The target is an aromatic ring hydroxylase from the Parcubacteria group; the sequence may be one domain of it.

Target sequence: METDTIITQLQTVKDPEIGLDVYSLGLIYEIKPDGEAVSLTITYTTPFCPYGEQMKEDIREAVKQAGASPVEIEVTFDPPWQPPSDLRELLGV

Starting binder sequence: SYLREIIEDMEKELDEIERQLLEIEKSDDPDGPKSPRYQELAKEYYRLSIEYFIYQLILEEQN

Modelled complex:
Amino acid sequence: METDTIITQLQTVKDPEIGLDVYSLGLIYEIKPDGEAVSLTITYTTPFCPYGEQMKEDIREAVKQAGASPVEIEVTFDPPWQPPSDLRELLGV
Amino acid sequence: SYLREIIEDMEKELDEIERQLLEIEKSDDPDGPKSPRYQELAKEYYRLSIEYFIYQLILEEQN
Repeated sequence: METDTIITQLQTVKDPEIGLDVYSLGLIYEIKPDGEAVSLTITYTTPFCPYGEQMKEDIREAVKQAGASPVEIEVTFDPPWQPPSDLRELLGV
Repeated sequence: SYLREIIEDMEKELDEIERQLLEIEKSDDPDGPKSPRYQELAKEYYRLSIEYFIYQLILEEQN
């Protein structure tokens, strides 16, 4: 399973408030492919994210669309999310 | 500085929203986090936290 294919699908999943995809936002901490199986470690911008469960399921479906089976997702806030250095450029601010 | 004052004010607002969210989470009501009040606070915290991080990036660029 090629990581680039997984990344391409992750870029279709957008944060509904920010409007940027979860990969560009730096919400994907780790992608571990093992054959057809893929394990992800993800985060959210805050631990109180009201969209977290929906975004997690959208991420799962996107990785399945890349050809992965099964898909395991771990959510962590350790380390806490930090904005990517290009966040302002991506938002146009 | 003006920017640092804005950031400090945002921190105070974020701290207050977080306090209210945690109060609901610590209550005996397991459905508290599903309530409209919790969801509204969580959305407000989410939006303000992004603005806060943007302002921090601007401040770091000035250094």

Every structure, contact and outcome described here is computed by models, not measured, and none should be taken as an experimental finding.

### Candidate 1: E18R, A42I, Y46A

What happens when three contact residues of the starting design, the first parent, change together? On binder helix 1, E18 packs on target F48. On helix 2, A42 packs on P50, while Y46 hydrogen-bonds to D15 and packs on D15, E17, I18, C49, P50 and Y51.

Prediction: The candidate ranks far lower, so the parent stays. No reliable placement emerges for the new side chains. A likely factor is Y46A, which removes both the ring and the polar group that reaches D15, though the three changes aren't separated.

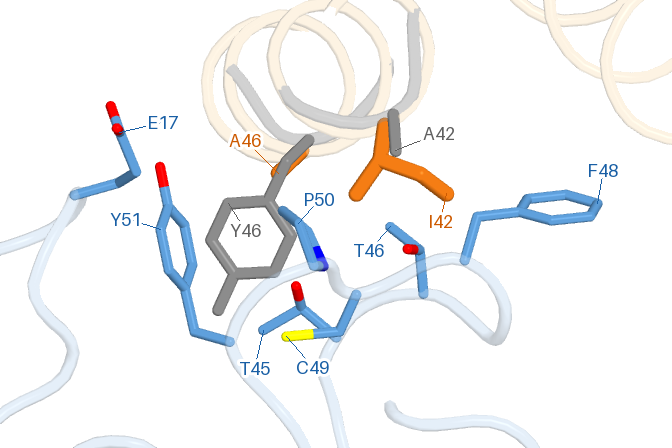
Close-up of Y46A and A42I, with the old side chains gray, the new ones orange and target residues including D15's neighbors E17, C49, P50 and Y51 in blue. In every panel, a dashed line is a polar contact in that particular model; the description keeps to bonds found in a majority of the models.

### Candidate 2: Y45M, I54W

Can helix 2 trade one aromatic for a flexible chain and gain another further along? In the parent, Y45 packs on target T46 and F48, and I54 packs on V93.

Prediction: Binding is predicted to weaken greatly, and the parent is kept. The model doesn't settle on a position for either new residue. Tryptophan is much bulkier than isoleucine and may fit poorly at 54, but Y45M could equally be responsible.

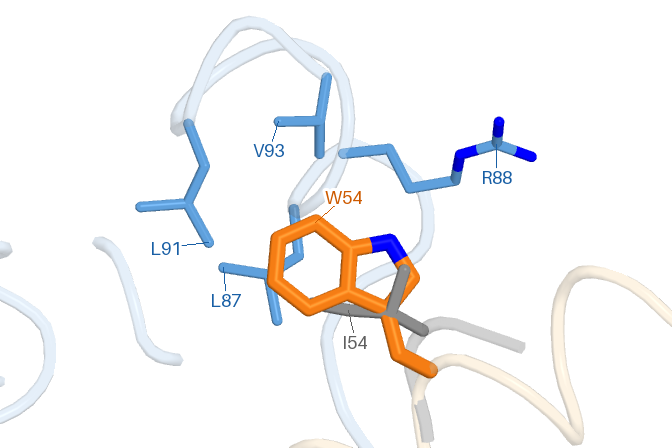
Close-up of I54W with target residues L87, R88, L91 and V93.

### Candidate 3: A42E, F53K

Do two charged residues suit helix 2 here? A42 is a small side chain packing on target P50; F53 is an aromatic one packing on W81 and P83.

Prediction: This candidate comes out behind, and the parent is unchanged. Its contacts can't be read with confidence. One plausible reason is that F53K gives up an aromatic ring beside W81 and P83 for a charged chain.

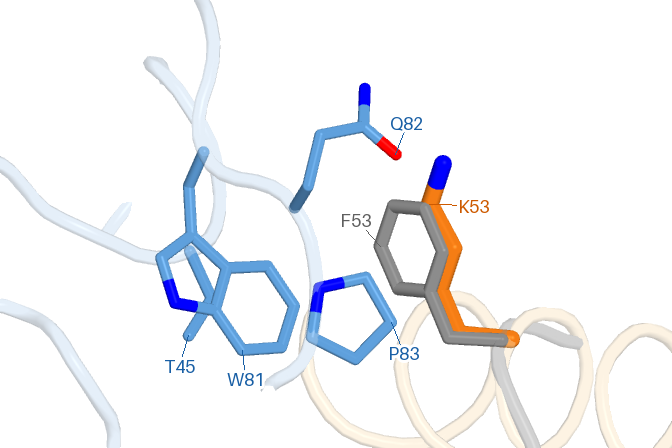
Close-up of F53K with target residues T45, W81, Q82 and P83.

### Candidate 4: K43L, Y46F, I58Q

How much does the hydroxyl of Y46 matter, if K43 and I58 change too? K43 packs on target P50, I58 packs on R88, and Y46 combines its hydrogen bond to D15 with broad packing.

Prediction: Predicted affinity is far lower, so the parent carries on. The new contacts remain unresolved. Phenylalanine keeps the ring but can't hydrogen-bond to D15 through its side chain, which may explain part of the loss; the other two changes may contribute.

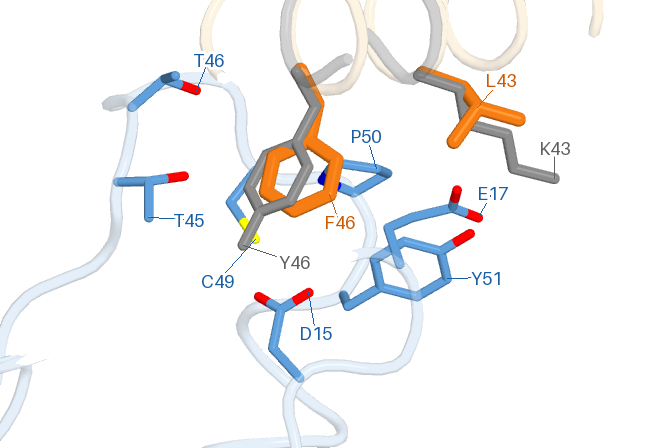
Close-up of Y46F and K43L with target residues D15, E17, C49, P50 and Y51.

### Candidate 5: Y38R, Y45W

Would a larger aromatic at 45 help, alongside a new positive charge at 38? Y38, on helix 2, only grazes target F48. Y45 packs on F48 and T46.

Prediction: The candidate falls far behind the parent, which stays in place. Neither replacement has a dependable modelled position. Tryptophan is still aromatic, so losing a ring can't be the explanation at 45; its greater size may be, but Y38R clouds the comparison.

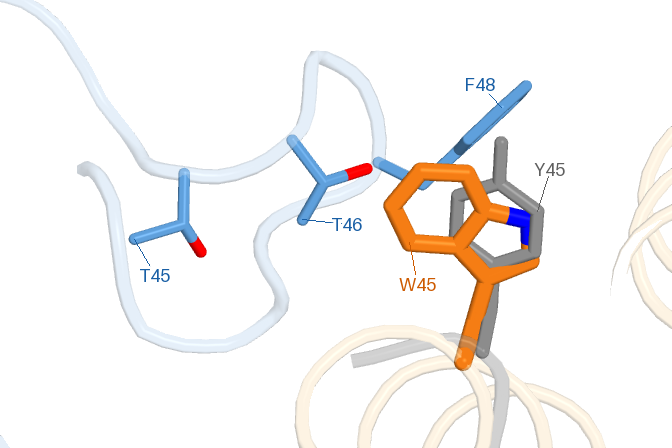
Close-up of Y45W with target residues T45, T46 and F48.

### Candidate 6: Y45V, I54Y

What if position 45 becomes small and aliphatic while 54 becomes aromatic? The parent's Y45 packs on target T46 and F48, and its I54 on V93.

Prediction: Binding is again predicted to weaken by a large margin, with no change of parent. The model offers no firm contacts for V45 or Y54. Valine has less surface than tyrosine to cover T46 and F48, a possible reason, though I54Y is not ruled out.

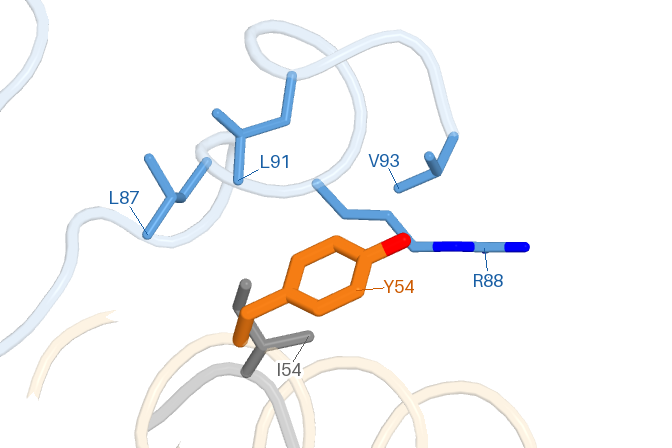
Close-up of I54Y with target residues L87, R88, L91 and V93.

### Candidate 7: Y46R, I54E

Can charge replace an aromatic at 46 and an aliphatic at 54? Y46 holds its hydrogen bond to target D15 and packs across E17, I18, C49, P50 and Y51 as well; I54 packs on V93.

Prediction: It ranks far lower, and the parent remains. No trustworthy arrangement is available for R46 or E54. Arginine could in principle attract the acidic D15 and E17, but it lacks tyrosine's ring, and E54 puts a charge near nonpolar V93. Either could account for the drop.

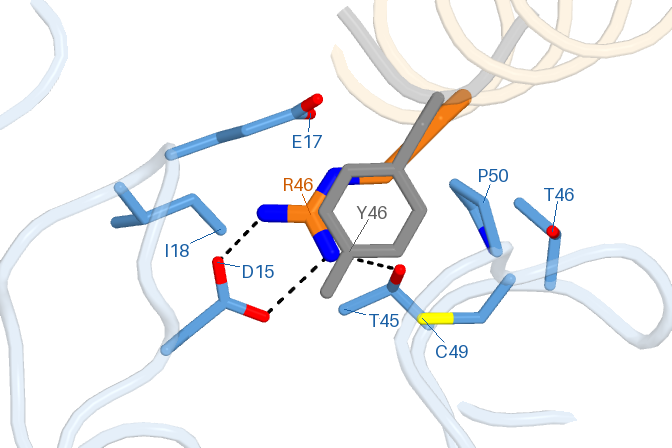
Close-up of Y46R with target residues D15, E17, I18, C49 and P50.

### Candidate 8: I54Y, L57I, I58Q

How does the far end of helix 2 take three changes at once? I54 packs on target V93, L57 on P83 and R88, and I58 on R88.

Prediction: The candidate comes out behind, so the parent doesn't move. Where the new side chains settle is uncertain. I58Q exchanges a nonpolar side chain for a polar one, which may cost packing, but the three effects can't be told apart.

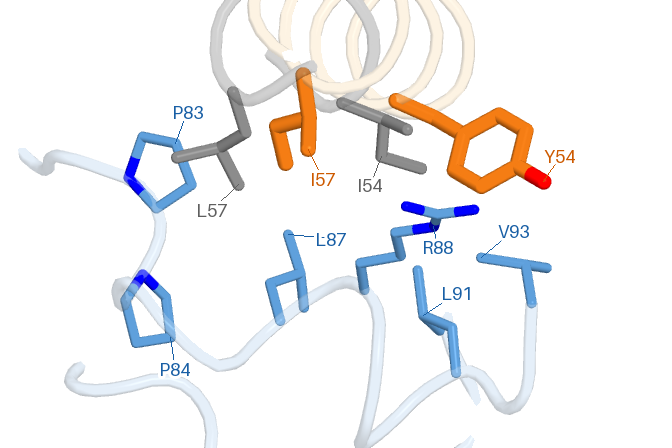
Close-up of L57I and I54Y with target residues P83, L87, R88, L91 and V93.

### Candidate 9: L22F, Y38A, L57Y

Are extra rings at 22 and 57 useful if the one at 38 is removed? L22, on helix 1, packs on target F48, which Y38 lightly touches. L57 packs on P83 and R88.

Prediction: Predicted affinity is much lower, and the parent is retained. The interface can't be modelled with confidence. Both new rings are larger than leucine and may not be accommodated, although losing Y38 is another candidate cause.

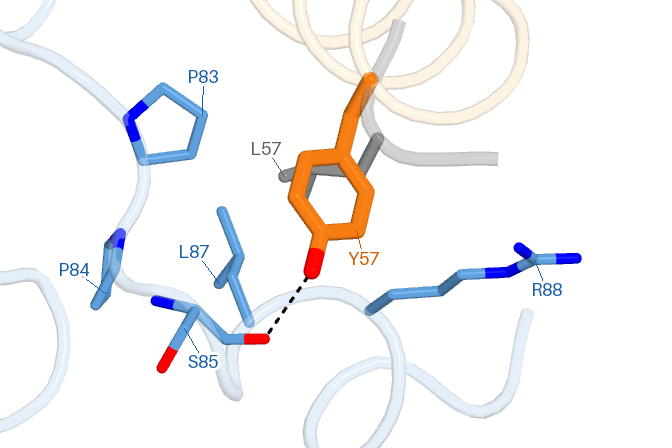
Close-up of L57Y with target residues P83, P84, L87 and R88.

### Candidate 10: L22M, K43I, I58N

Does the surface tolerate swapping polarity at two helix 2 positions, with a mild change on helix 1? L22 packs on target F48, K43 on P50, and I58 on R88.

Prediction: This one ranks lower, leaving the parent as it was. Its new contacts are not well defined. I58N introduces a shorter, polar side chain where a nonpolar one packs, a possible source of the loss, but K43I changes the chemistry too.

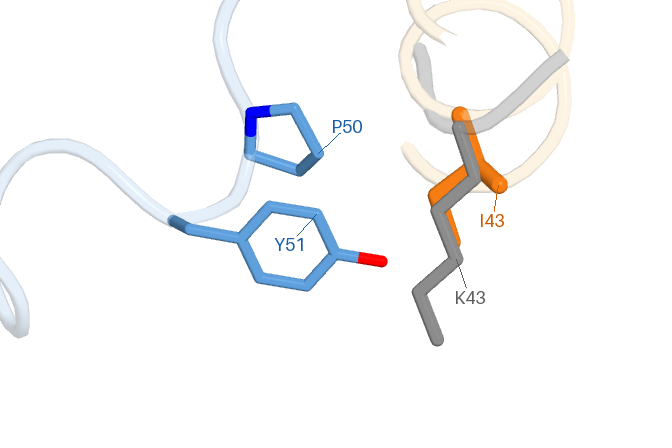
Close-up of K43I with target residues P50 and Y51.

### Candidate 11: E18Q, Y45W, I54F

What if E18 loses its charge while 45 and 54 carry larger rings? E18 packs on target F48, Y45 on T46 and F48, and I54 on V93.

Prediction: The candidate is predicted to bind far more weakly, and the parent stands. No side chain among the three has a clear modelled pose. Added bulk at 45 and 54 is a reasonable suspect, without showing which position matters more.

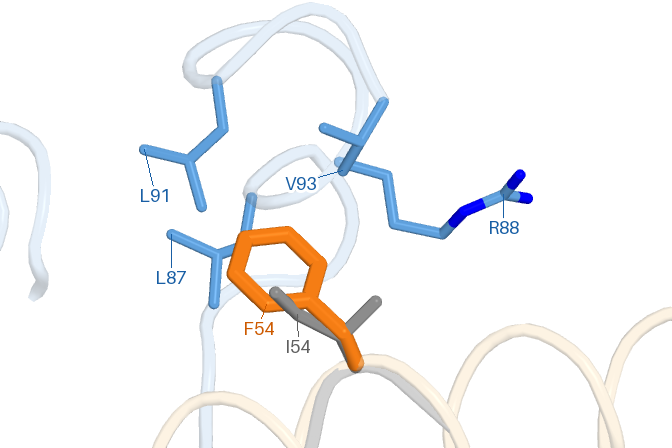
Close-up of I54F with target residues L87, R88, L91 and V93.

### Candidate 12: L22M, E61D

Can two conservative changes shift the balance? L22 packs on target F48. E61, near the end of helix 2, packs on R88 and forms a salt bridge with it.

Prediction: The result is about level, so the parent is kept. M22 still packs on F48, and D61 keeps the salt bridge but not the packing on R88. Unchanged I54 also loses its contact with V93. Preserved nonpolar character at 22 and negative charge at 61 plausibly explain the small effect.

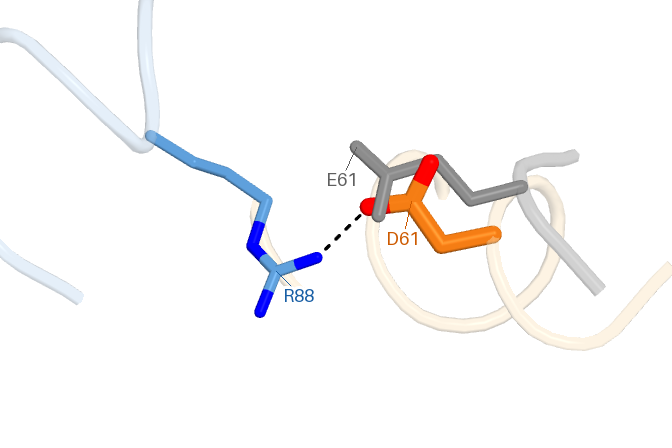
Close-up of E61D with target residue R88.

### Candidate 13: E18Y, L21N, L57K

How do polarity changes on both helices play out together? E18 and L21 pack on target F48 from helix 1; L57 packs on P83 and R88 from helix 2.

Prediction: It drops far behind, and the parent is untouched. The model can't place the new residues reliably. L57K sets a positive charge near the positive R88, a likely repulsion, while L21N may also weaken nonpolar packing.

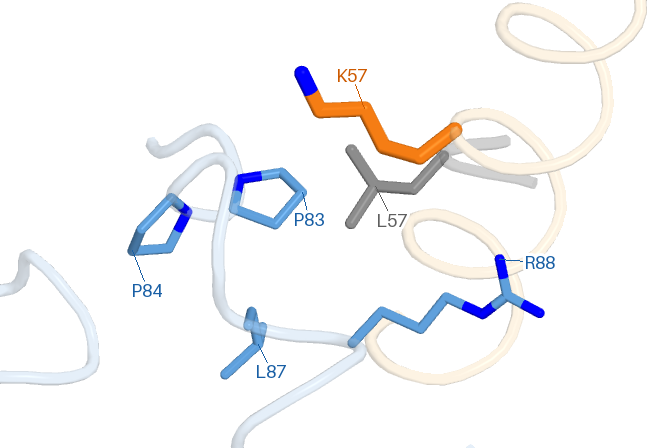
Close-up of L57K with target residues P83, P84, L87 and R88.

### Candidate 14: L22S, R47Y

What follows when a leucine shrinks and an arginine becomes aromatic? L22 packs on target F48; R47, on helix 2, packs on E17 and forms a salt bridge with it.

Prediction: The candidate ranks lower, and the parent holds. The resulting contacts are unclear. R47Y removes the positive charge that pairs with E17, which may hurt, but L22S also takes away nonpolar surface.

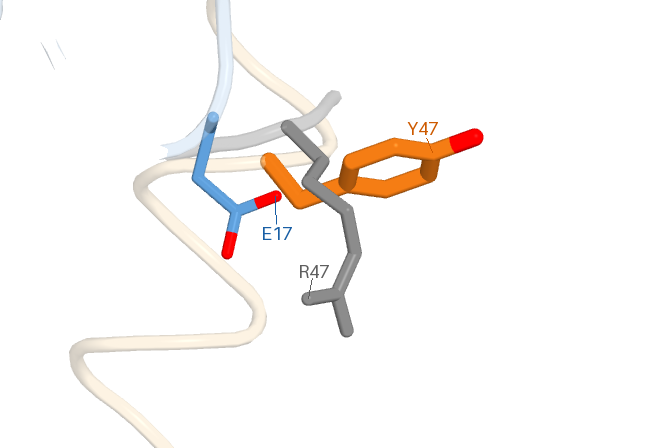
Close-up of R47Y with target residue E17.

### Candidate 15: I50F, F53H

Does it help to move the larger ring from 53 to 50? On helix 2, I50 packs on target I18 and T45, and F53 packs on W81 and P83.

Prediction: The candidate comes out far ahead and becomes the new parent, carrying both changes. F50 now packs on I18, L25, W81, L87 and L91, while H53 keeps W81 and P83. Unchanged I54 shifts from V93 to L87. The larger nonpolar ring at 50 probably helps by covering more of this greasy patch, though F53H comes with it.

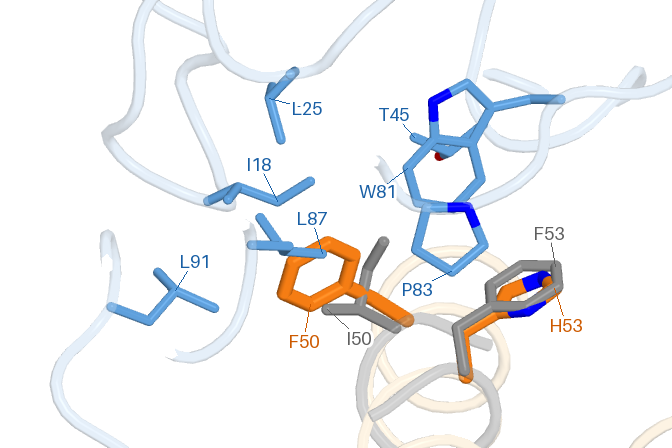
Close-up of I50F and F53H with target residues I18, L25, W81, P83, L87 and L91.

### Candidate 16: S49N, I54V, E61D

Can the new parent take three small changes along helix 2? S49 lightly touches target T45 and T46, I54 packs on L87, and E61 has a salt bridge with R88.

Prediction: Binding is predicted to strengthen, so this candidate becomes the parent with all three changes. N49 hydrogen-bonds to the backbone of T45 and packs on T46. V54 makes only light contact with L87, L91 and V93; D61 keeps its salt bridge and packs on R88, and L57 gains L87. The added hydrogen bond is a likely contributor, not an isolated cause.

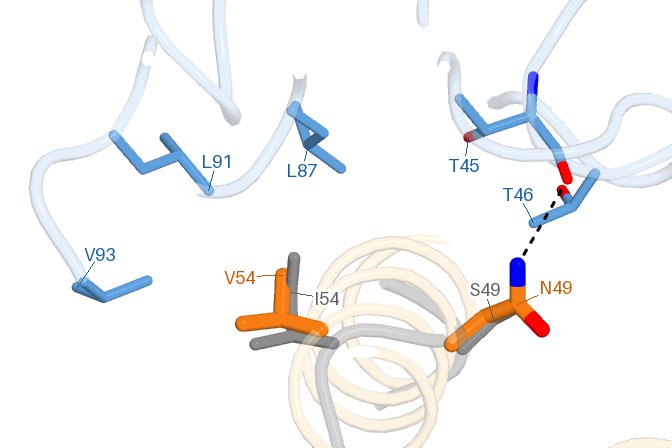
Close-up of I54V and S49N with target residues T45, T46, L87, L91 and V93.

### Candidate 17: L21M, A42P, N49P

What do two prolines do to helix 2? L21 packs on target F48, A42 packs on P50, and N49 hydrogen-bonds to the backbone of T45 while packing on T46.

Prediction: Predicted affinity is far lower, and the parent stays. The model finds no convincing pose. Proline tends to disrupt helices, a likely reason here, and P49 also lacks the side chain that makes the hydrogen bond.

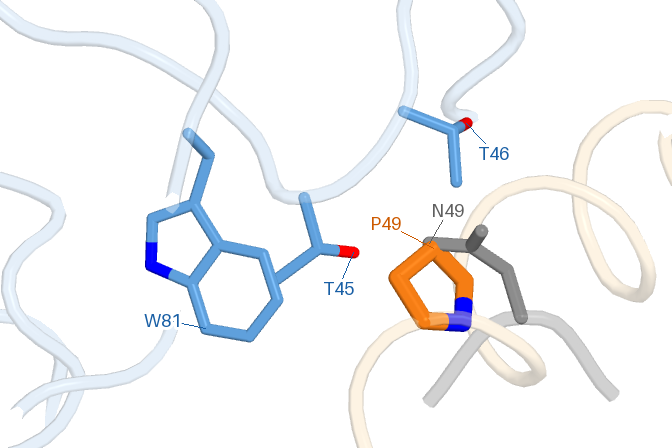
Close-up of N49P with target residues T45, T46 and W81.

### Candidate 18: D31E, L48I

Do changes away from the target matter? D31 lies in the binder's loop and L48 on helix 2; neither has a steady target contact.

Prediction: The two designs come out nearly even, so the parent is kept. E31 and I48 still make no steady contact, although unchanged E25 loses its packing on target F48. Both changes preserve charge or nonpolar character, consistent with a small effect.

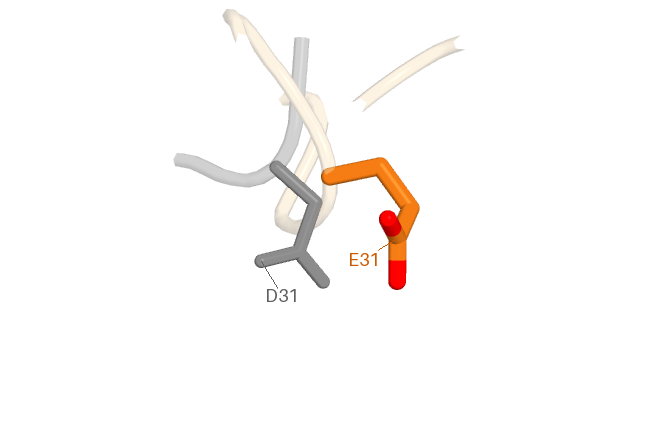
Close-up of D31E, with no target residue close enough to be drawn.

### Candidate 19: E25L, P33R, K34S

Can a nonpolar residue at 25 and a revised loop add anything? E25, on helix 1, packs on target F48, while P33 and K34 have no steady contact.

Prediction: There is no clear difference, and the parent remains. L25 still packs on F48, R33 just reaches P47 and F48, and S34 stays clear of the target. The weak new contact may simply add too little to matter.

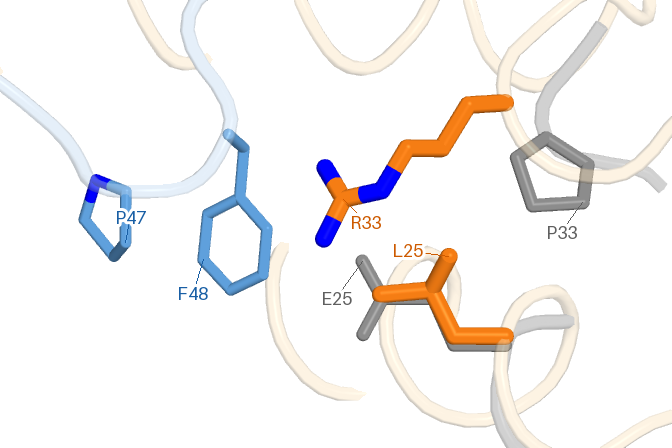
Close-up of E25L and P33R with target residues P47 and F48.

### Which design stands at the end?

The overall best is candidate 16, carrying S49N, I50F, F53H, I54V and E61D. It ranks far higher than the starting design, and its modelled interface is confident.

Final binder sequence: SYLREIIEDMEKELDEIERQLLEIEKSDDPDGPKSPRYQELAKEYYRLNFEYHVYQLILEDQN

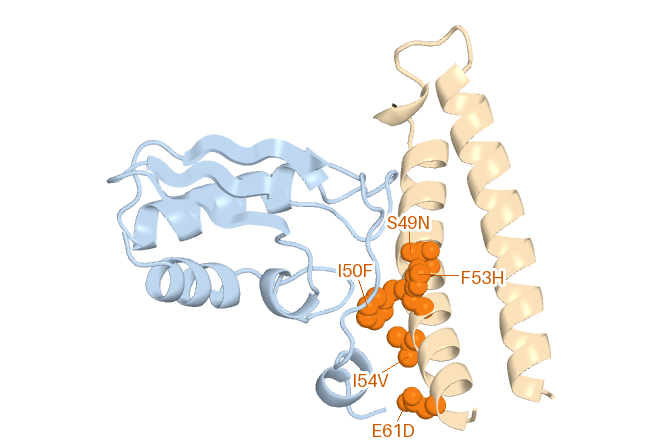
The whole final complex, with the target pale blue, the binder pale orange and the side chains that differ from the start shown as orange spheres.

### What does this target want from a binder?

The predictions favor a helix 2 that offers a large nonpolar ring at 50, facing target I18, L25, W81, L87 and L91, and an aromatic side chain at 53 beside W81 and P83. Lysine at 53 ranks lower in its combination.

They also favor keeping Y46, which pairs ring packing with a hydrogen bond to D15; alanine, phenylalanine and arginine all appear in much weaker candidates. Y45 likewise looks best left alone against T46 and F48. At 49, asparagine suits the T45 backbone, while proline is a poor bet. At 61, a negative charge suits R88, and either acid serves.

Other lessons are less certain because changes came together. Bulky or charged residues at 54 accompany losses, whereas valine sits in the best design. Leucine at 57 and isoleucine at 58 are the safer choices near R88. On helix 1, nonpolar side chains at 21 and 22 suit F48, and position 25 tolerates either glutamate or leucine.